# Side-chain replacements in an antibody Fv against N-(5'-phosphoribosyl)anthranilate isomerase

The target was N-(5'-phosphoribosyl)anthranilate isomerase from Bacteroidota.

Target sequence: MAISLVKVCGMRIPHNIEELTQLPINYIGFIFYKKSKRFVSTLPLVEMPDTIKKVGVFVNSTIEDVKTEIAHGLQAVQLHGDESAAYCQSIKDTGVEVIKAFGIGSVMDWKQLEPYTTVVDYFLFDTSSAQYGGTGITFDWQILKEYPYDTPYFLSGGLDIDNIPTAQQITDPRLVGLDLNSRFEIEPGLKNINRIKEALKIIKR

Starting Fv, numbered sequentially along each chain: VH: EVQLVESGGGLVQPGGSLRLSCAASGFIFPEDDFNWVRQAPGKGLEWVGFIEDEDDGETTEYSTSVKGRFTISRDNSKNTLYLQMNSLRAEDTAVYYCARQHELFSKGFWGQGTLVTVSS VL: DIQMTQSPSSLSASVGDRVTITCRASSSVGDVHWYQQKPGKAPKLLIYDTSRLQSGVPSRFSGSGSGTDYTLTISSLQPEDFATYYCQQDDSNLWTFGQGTKLEIK

Computed backbone of the complex, before any changes:
């Protein structure tokens, strides 16, 4: 099955967001972690079609802070820190989609995901811990063959025009989407819309 | 697993130069910022400078104590961070650590350090 | 430049004691990190973002604070806790460390 979902993360600028909403994407991510170069302190106010969900990305925030931002207009929450399965359940109880991120590299203790499988809607596997070689980011996604659960997942971390065709060769039906961020920017938090269009032509063909 | 291994330390005379290396593995090196931190014998930790990730232009910043004398660079094809130290002084004698700076992962990693001794 | 001042600079305590180390910033910072360092070893991250335990760090360590005033607490000292402790801020791109607190066996 082809990868069907596209998430564009790290949005900041209202006009840039407006341009992005004209594209066939599924999720727009906003980072509520102050150490991120793509940090937003408040959810940008931009009207979106019903086909696009706003995702708040958090790293070890209090549940109360996450719920506050949910009330401001999030349809999904991405938890990128050390948040427990009980934490994820608390967020899921608010009615939003829950995405739990894990860093993956050359080895992975997949058992740590087991408590999450009943309390998240998606995993996000962030390959920022993958091997880098040559003149670009080279992904070795063979570790994903070892993923033992049914929960669907996004791939994230270092995705660009040059490696998206390789990601599409992954035949795992649990891989439902790609998360695009820094490799698609003019500068941190300002997306290169033309480059995203180029990626969408590859993903949607 | 994440590993950072510094090397290139040694004895050098005042006014001399030395280049330190920090070999990294277990993560996507080009996506991370890196810092150099030093510790003189019997003293506390002192920040030396940083270099940003590839997508942010690999810009650098330095403490006032080393600005103009030290240069941080990176070779993303070799997963290696460098510290070029010029015009060395006795007060530059220290153990030098490289440290990974997280974007979204809230874990810090430091190398084991390499000793630089500036003495005639 | 933000300066970080730790108190006390040294401290003697016994196994089982409760210990509090403070760190004051010269101006408001967002978060403070705490490191443990043993002789001849690299600093080890204990607490990040003021109150979050790094993986593998015992729960007897805790951190708190906001603005300019931050604390590291060890609820019941163990023999392996005798070390030097540093606070650190990274609110701008410039890291600043406290001068350190040496914790010694009484």

All structures and effects described here were computed, and none carries experimental confirmation.

## 1. Heavy p.Asp55Leu and p.Glu103Asp

The likely effect of heavy p.Asp55Leu with p.Glu103Asp was weaker binding. In CDR-H2, Asp55 had hydrogen-bonded to target Ser182 and formed a salt bridge with target Arg183. In CDR-H3, Glu103 had hydrogen-bonded to target Ser36 and the backbone of Lys37, and paired with target Arg38. The candidate had no reliable pose, and neither replacement could be blamed from this result alone.

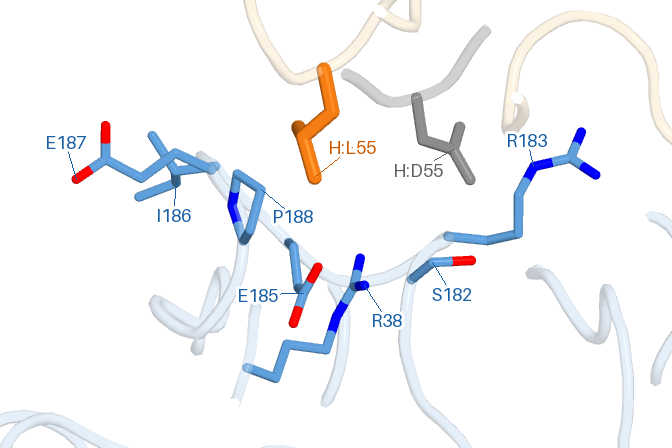
Heavy p.Asp55Leu near target Ser182, Arg183 and Pro188, with the old side chain gray, the new one orange and target residues blue. Here and below, any dashes link polar atoms that lie close in one sampled model; the text follows the consensus of the predictions, so the two can differ.

## 2. Heavy p.Glu103Asp

With heavy p.Glu103Asp alone, engagement with the target was predicted to be severely impaired. No dependable pose emerged. Aspartate keeps the charge of glutamate but is one methylene shorter, so it probably could not reach the target loop from Ser36 to Arg38 in the same way. The starting design was retained.

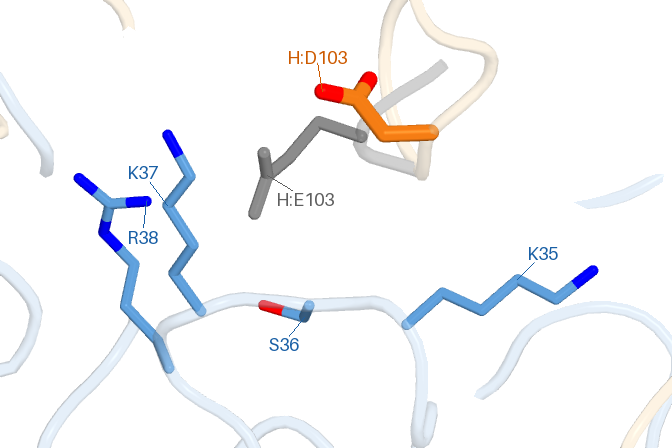
Heavy p.Glu103Asp beside target Ser36, Lys37 and Arg38.

## 3. Heavy p.Ser106Pro and light p.Gly30Leu

Introduced together, heavy p.Ser106Pro and light p.Gly30Leu gave a predicted affinity that was roughly conserved. In CDR-H3, Ser106 had only grazed target Tyr33, whereas proline rested against target Val59. In CDR-L1, leucine packed against target Lys34, which glycine had scarcely reached. The added nonpolar contact brought no net benefit, and the pair was not kept.

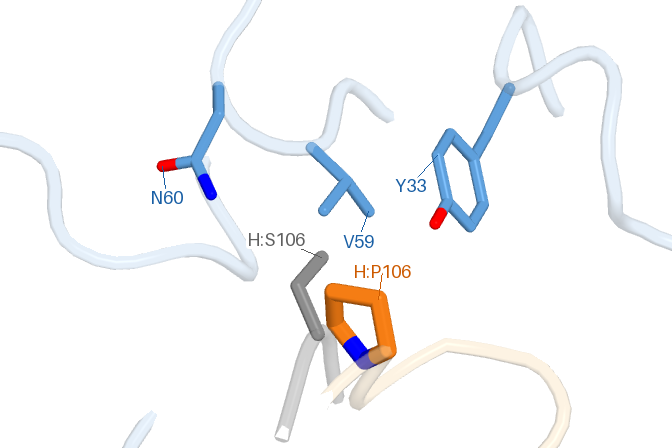
Heavy p.Ser106Pro near target Tyr33, Val59 and Asn60.

## 4. Heavy p.Phe27Ile and light p.Asp31Glu

Once heavy p.Phe27Ile and light p.Asp31Glu were made, the binder was expected to grip more loosely than the best design so far. Phe27 in CDR-H1 had brushed target Ser128 and Ala130, while Asp31 in CDR-L1 had formed a salt bridge with target Lys34. Removing the ring might have reshaped CDR-H1, or the longer acid might have fitted poorly. The pose was uncertain and the two effects could not be separated.

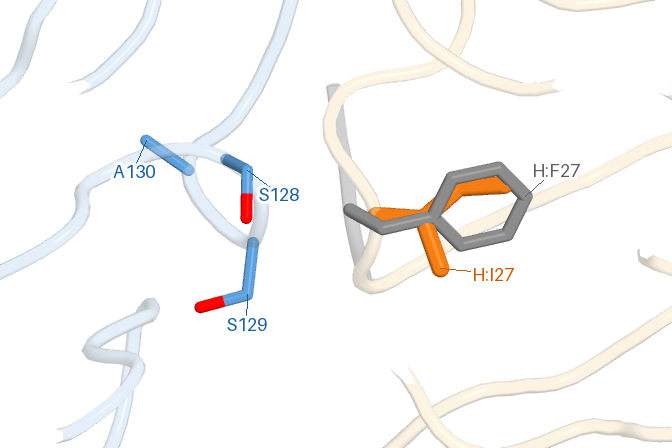
Heavy p.Phe27Ile near target Ser128 and Ala130, with the variant laid onto the earlier design's pose.

## 5. Heavy p.Asp33Gly and p.Asp56Phe

In the variant with heavy p.Asp33Gly and p.Asp56Phe, the modelled bond with the target was far weaker than in the best design so far. Asp33 in CDR-H1 had paired with target Lys37. Asp56 in CDR-H2 had paired with target Lys37 and Arg38 and lain against Pro188. No credible pose remained. Losing the acid at position 33, crowding this basic loop with an aromatic ring, or both could have been responsible.

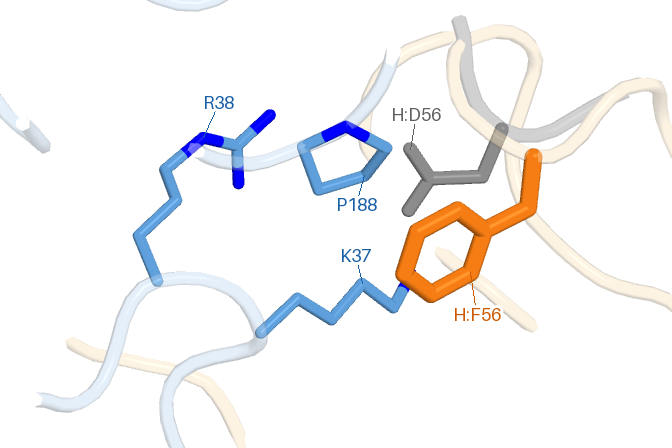
Heavy p.Asp56Phe beside target Lys37, Arg38 and Pro188.

## 6. Heavy p.Glu52His and p.Glu103Asp

The predicted effect of heavy p.Glu52His with p.Glu103Asp was much weaker binding. Glu52 in CDR-H2 had made only marginal contact with target Lys37, and the candidate could not be placed with confidence. Shortening Glu103 had been similarly damaging alone, so the histidine's contribution remained unknown.

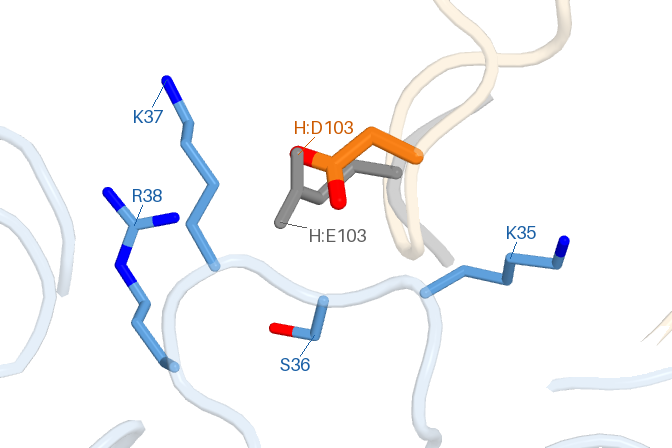
Heavy p.Glu103Asp with target Lys35, Ser36, Lys37 and Arg38.

## 7. Heavy p.Asp33Glu

If the binder took on heavy p.Asp33Glu, its engagement with the target was likely to be impaired. The pose became unreliable although the charge was unchanged. The salt bridge from Asp33 to target Lys37 apparently depended on exact placement of the carboxylate, which an extra methylene would disturb.

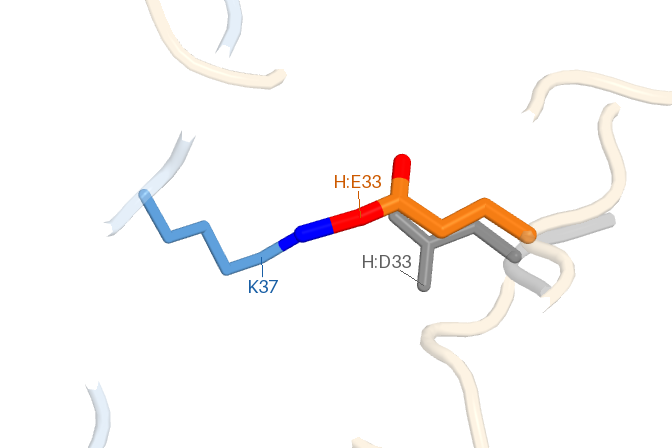
Heavy p.Asp33Glu beside target Lys37.

## 8. Heavy p.Phe27Met and p.Asp33Asn

Heavy p.Phe27Met and p.Asp33Asn together gave a computed affinity that was compromised, with no trustworthy pose. Methionine replaced the ring at the edge of target Ser128 and Ala130. Asparagine resembles aspartate in size but cannot form a salt bridge with target Lys37. This fitted a need for Asp33, although the replacement at position 27 could also have contributed. The starting design still stood.

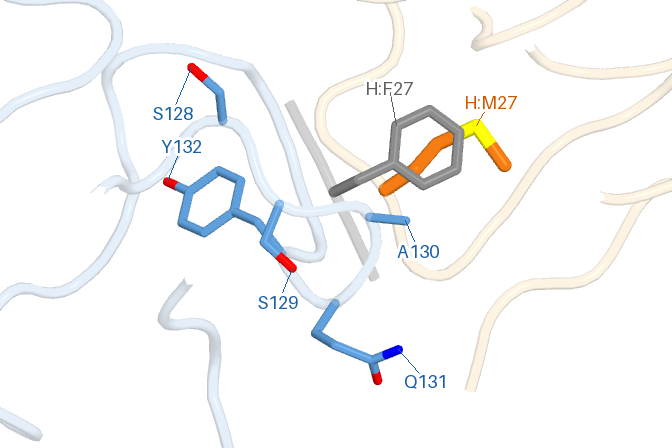
Heavy p.Phe27Met near the target stretch from Ser128 to Tyr132.

## 9. Heavy p.Asp56Ser and p.Ser106Pro

Once heavy p.Asp56Ser and p.Ser106Pro were made, the binder was predicted to grip more tightly than the best design so far. Ser56 gave up the salt bridges to target Lys37 and Arg38 and the contact with Pro188, but hydrogen-bonded to Lys37 and packed against it. Pro106 again met target Val59, while heavy Glu103 lost its hydrogen bond to the target Lys37 backbone.

A small neutral hydroxyl may have suited a site already crowded with acids, and proline may have stiffened CDR-H3. Neither replacement was tested alone, and both were carried forward.

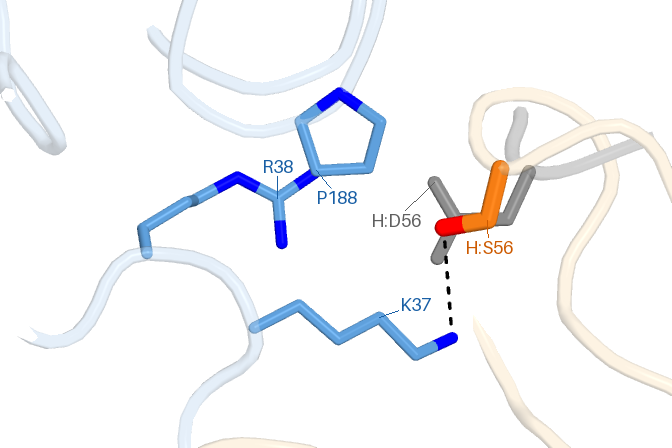
Heavy p.Asp56Ser beside target Lys37, Arg38 and Pro188.

## 10. Heavy p.His102Lys

In the heavy p.His102Lys variant, the predicted bond with the target was stronger than in the best design so far. Both histidine and lysine at this CDR-H3 position packed against target Ser128, so the direct contact did not explain the gain. Heavy Leu104 newly met target Tyr33, and heavy Glu103 stopped packing against target Arg38, suggesting a small adjustment of the loop. Lys102 was kept.

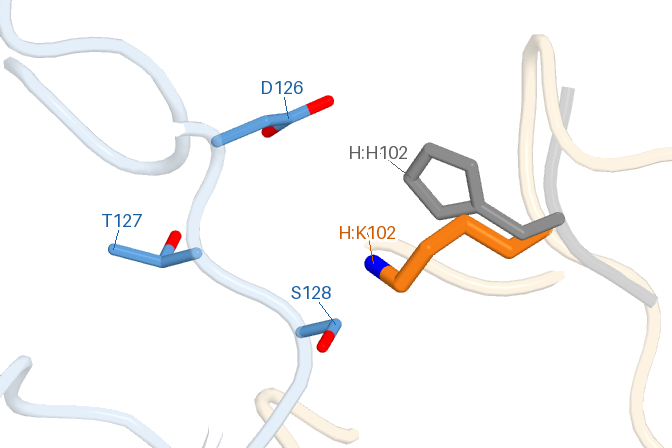
Heavy p.His102Lys near target Asp126, Thr127 and Ser128.

## 11. Heavy p.Ile28Leu

The likely effect of heavy p.Ile28Leu was binding that was neither stronger nor weaker. Isoleucine in CDR-H1 had rested on target Ile137, whereas leucine lay against target Ser128 and Tyr132. The two isomers seemed to offer equivalent packing, and Ile28 stayed.

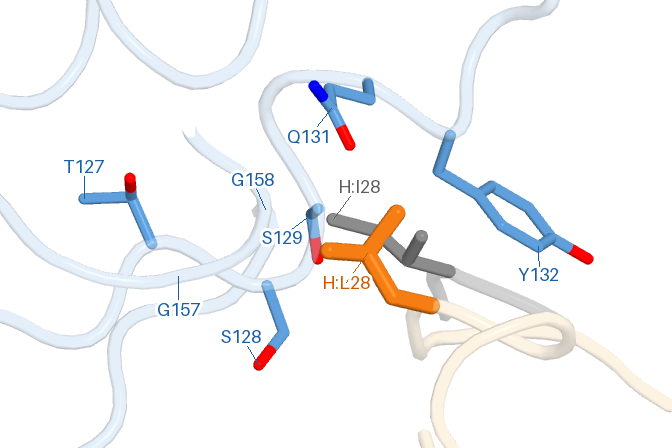
Heavy p.Ile28Leu near target Ser128 and Tyr132.

## 12. Heavy p.Asp55Leu

With heavy p.Asp55Leu alone, engagement with the target was expected to be enhanced. Leucine surrendered the hydrogen bond to target Ser182 and the salt bridge with Arg183, but packed against target Ser182, Glu185, Glu187 and Pro188. Heavy Glu31 took over the pairing with Arg183 and lost its hydrogen bond to the target Gly158 backbone. Heavy Ile28 and Lys102 also lost their packing against target Ile137 and Ser128, respectively.

Leucine plausibly covered this loop better while removing a negative charge from beside the target's glutamates. It was carried forward. The first candidate's decline therefore probably came from p.Glu103Asp, although the background had since changed.

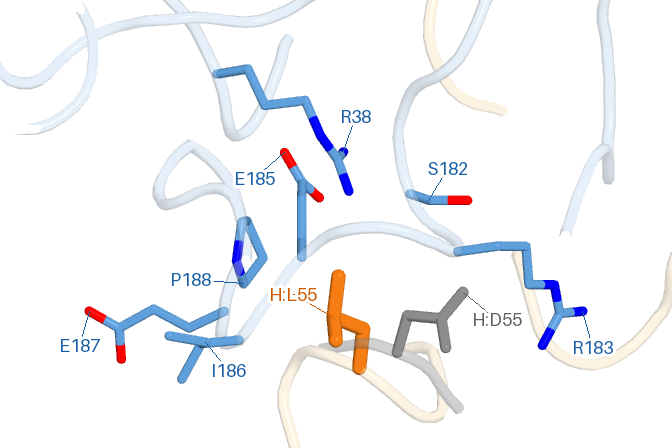
Heavy p.Asp55Leu beside target Ser182, Arg183, Glu185, Glu187 and Pro188.

## 13. Heavy p.Phe105Ile and light p.Asp31Ser

Introduced into the binder, heavy p.Phe105Ile and light p.Asp31Ser gave a modelled affinity that was improved. Phe105 in CDR-H3 had packed against target His80 and Asp126, whereas isoleucine only skimmed target Tyr33. Light Asp31 by then barely reached target Lys35, but serine hydrogen-bonded to it, and light Asp49 lost its salt bridge to that lysine.

The new hydrogen bond or relief from a bulky ring might have helped, but the contacts gave no clear explanation and neither replacement was isolated. Both were kept.

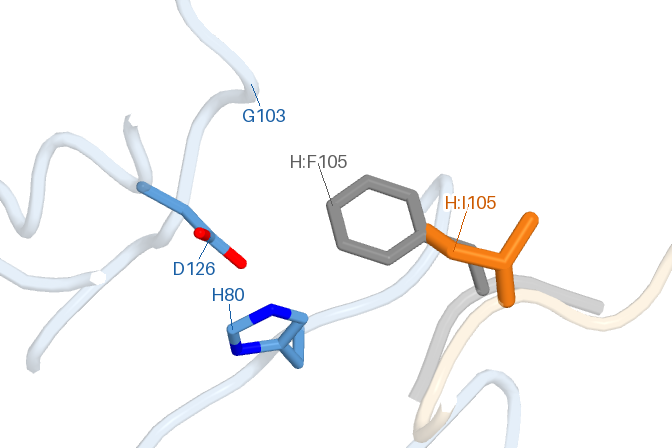
Heavy p.Phe105Ile near target His80, Gly103 and Asp126.

## 14. Light p.Val29Leu

Once light p.Val29Leu was made, the binder was predicted to grip about as tightly as the best design so far. Neither side chain at this CDR-L1 position made lasting contact with the target, which was consistent with the lack of effect. Val29 was retained.

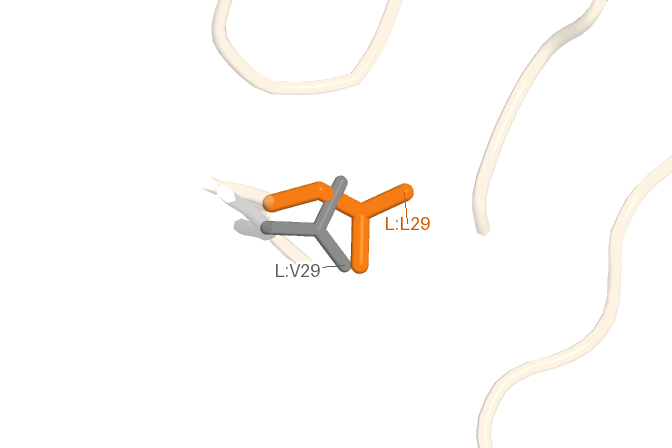
Light p.Val29Leu, with no target residue close enough to be drawn.

## The final design

Candidate 13 was the best overall, with a confidently modelled interface and predicted binding far stronger than at the start. It carried heavy p.Asp55Leu, p.Asp56Ser, p.His102Lys, p.Phe105Ile and p.Ser106Pro, together with light p.Asp31Ser.

Final sequence: VH: EVQLVESGGGLVQPGGSLRLSCAASGFIFPEDDFNWVRQAPGKGLEWVGFIEDELSGETTEYSTSVKGRFTISRDNSKNTLYLQMNSLRAEDTAVYYCARQKELIPKGFWGQGTLVTVSS VL: DIQMTQSPSSLSASVGDRVTITCRASSSVGSVHWYQQKPGKAPKLLIYDTSRLQSGVPSRFSGSGSGTDYTLTISSLQPEDFATYYCQQDDSNLWTFGQGTKLEIK

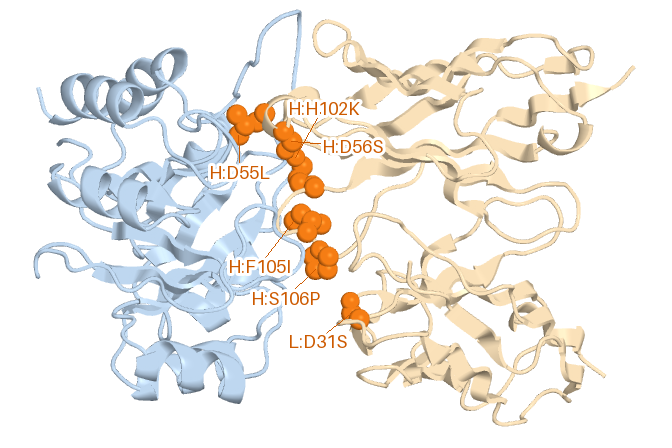
The final complex, with the target pale blue, the binder pale orange and side chains that differ from the start as orange spheres.

## What the predictions favored for this target

The predictions favored acids of the right length facing the target's basic loop from Lys35 to Arg38. Heavy Asp33, Glu52 and Asp53 paired with Lys37, heavy Glu103 engaged Ser36, the Lys37 backbone and Arg38, and light Asp90 paired with Lys35. Serines at heavy 56 and light 31 supplied hydrogen bonds to the same loop, although each arrived alongside another replacement.

Elsewhere, the favored design relied on aliphatic packing. Heavy Leu55 covered the target loop from Ser182 to Pro188, heavy Leu104 met target Tyr33, Val59 and His80, and heavy Pro106 joined it at Val59. Heavy 28 accepted isoleucine or leucine, and heavy 102 did better with lysine than histidine. Light Tyr48, Asp49 and Arg52 added hydrogen bonds at target Asp82 and Asn60, but were never varied.

The clearest things to avoid were shortening heavy Glu103 and lengthening heavy Asp33. Uncharged residues at heavy 33, phenylalanine at heavy 56, histidine at heavy 52, glutamate at light 31 and replacements of heavy Phe27 appeared only in unfavorable pairs, so the predictions against them were less certain.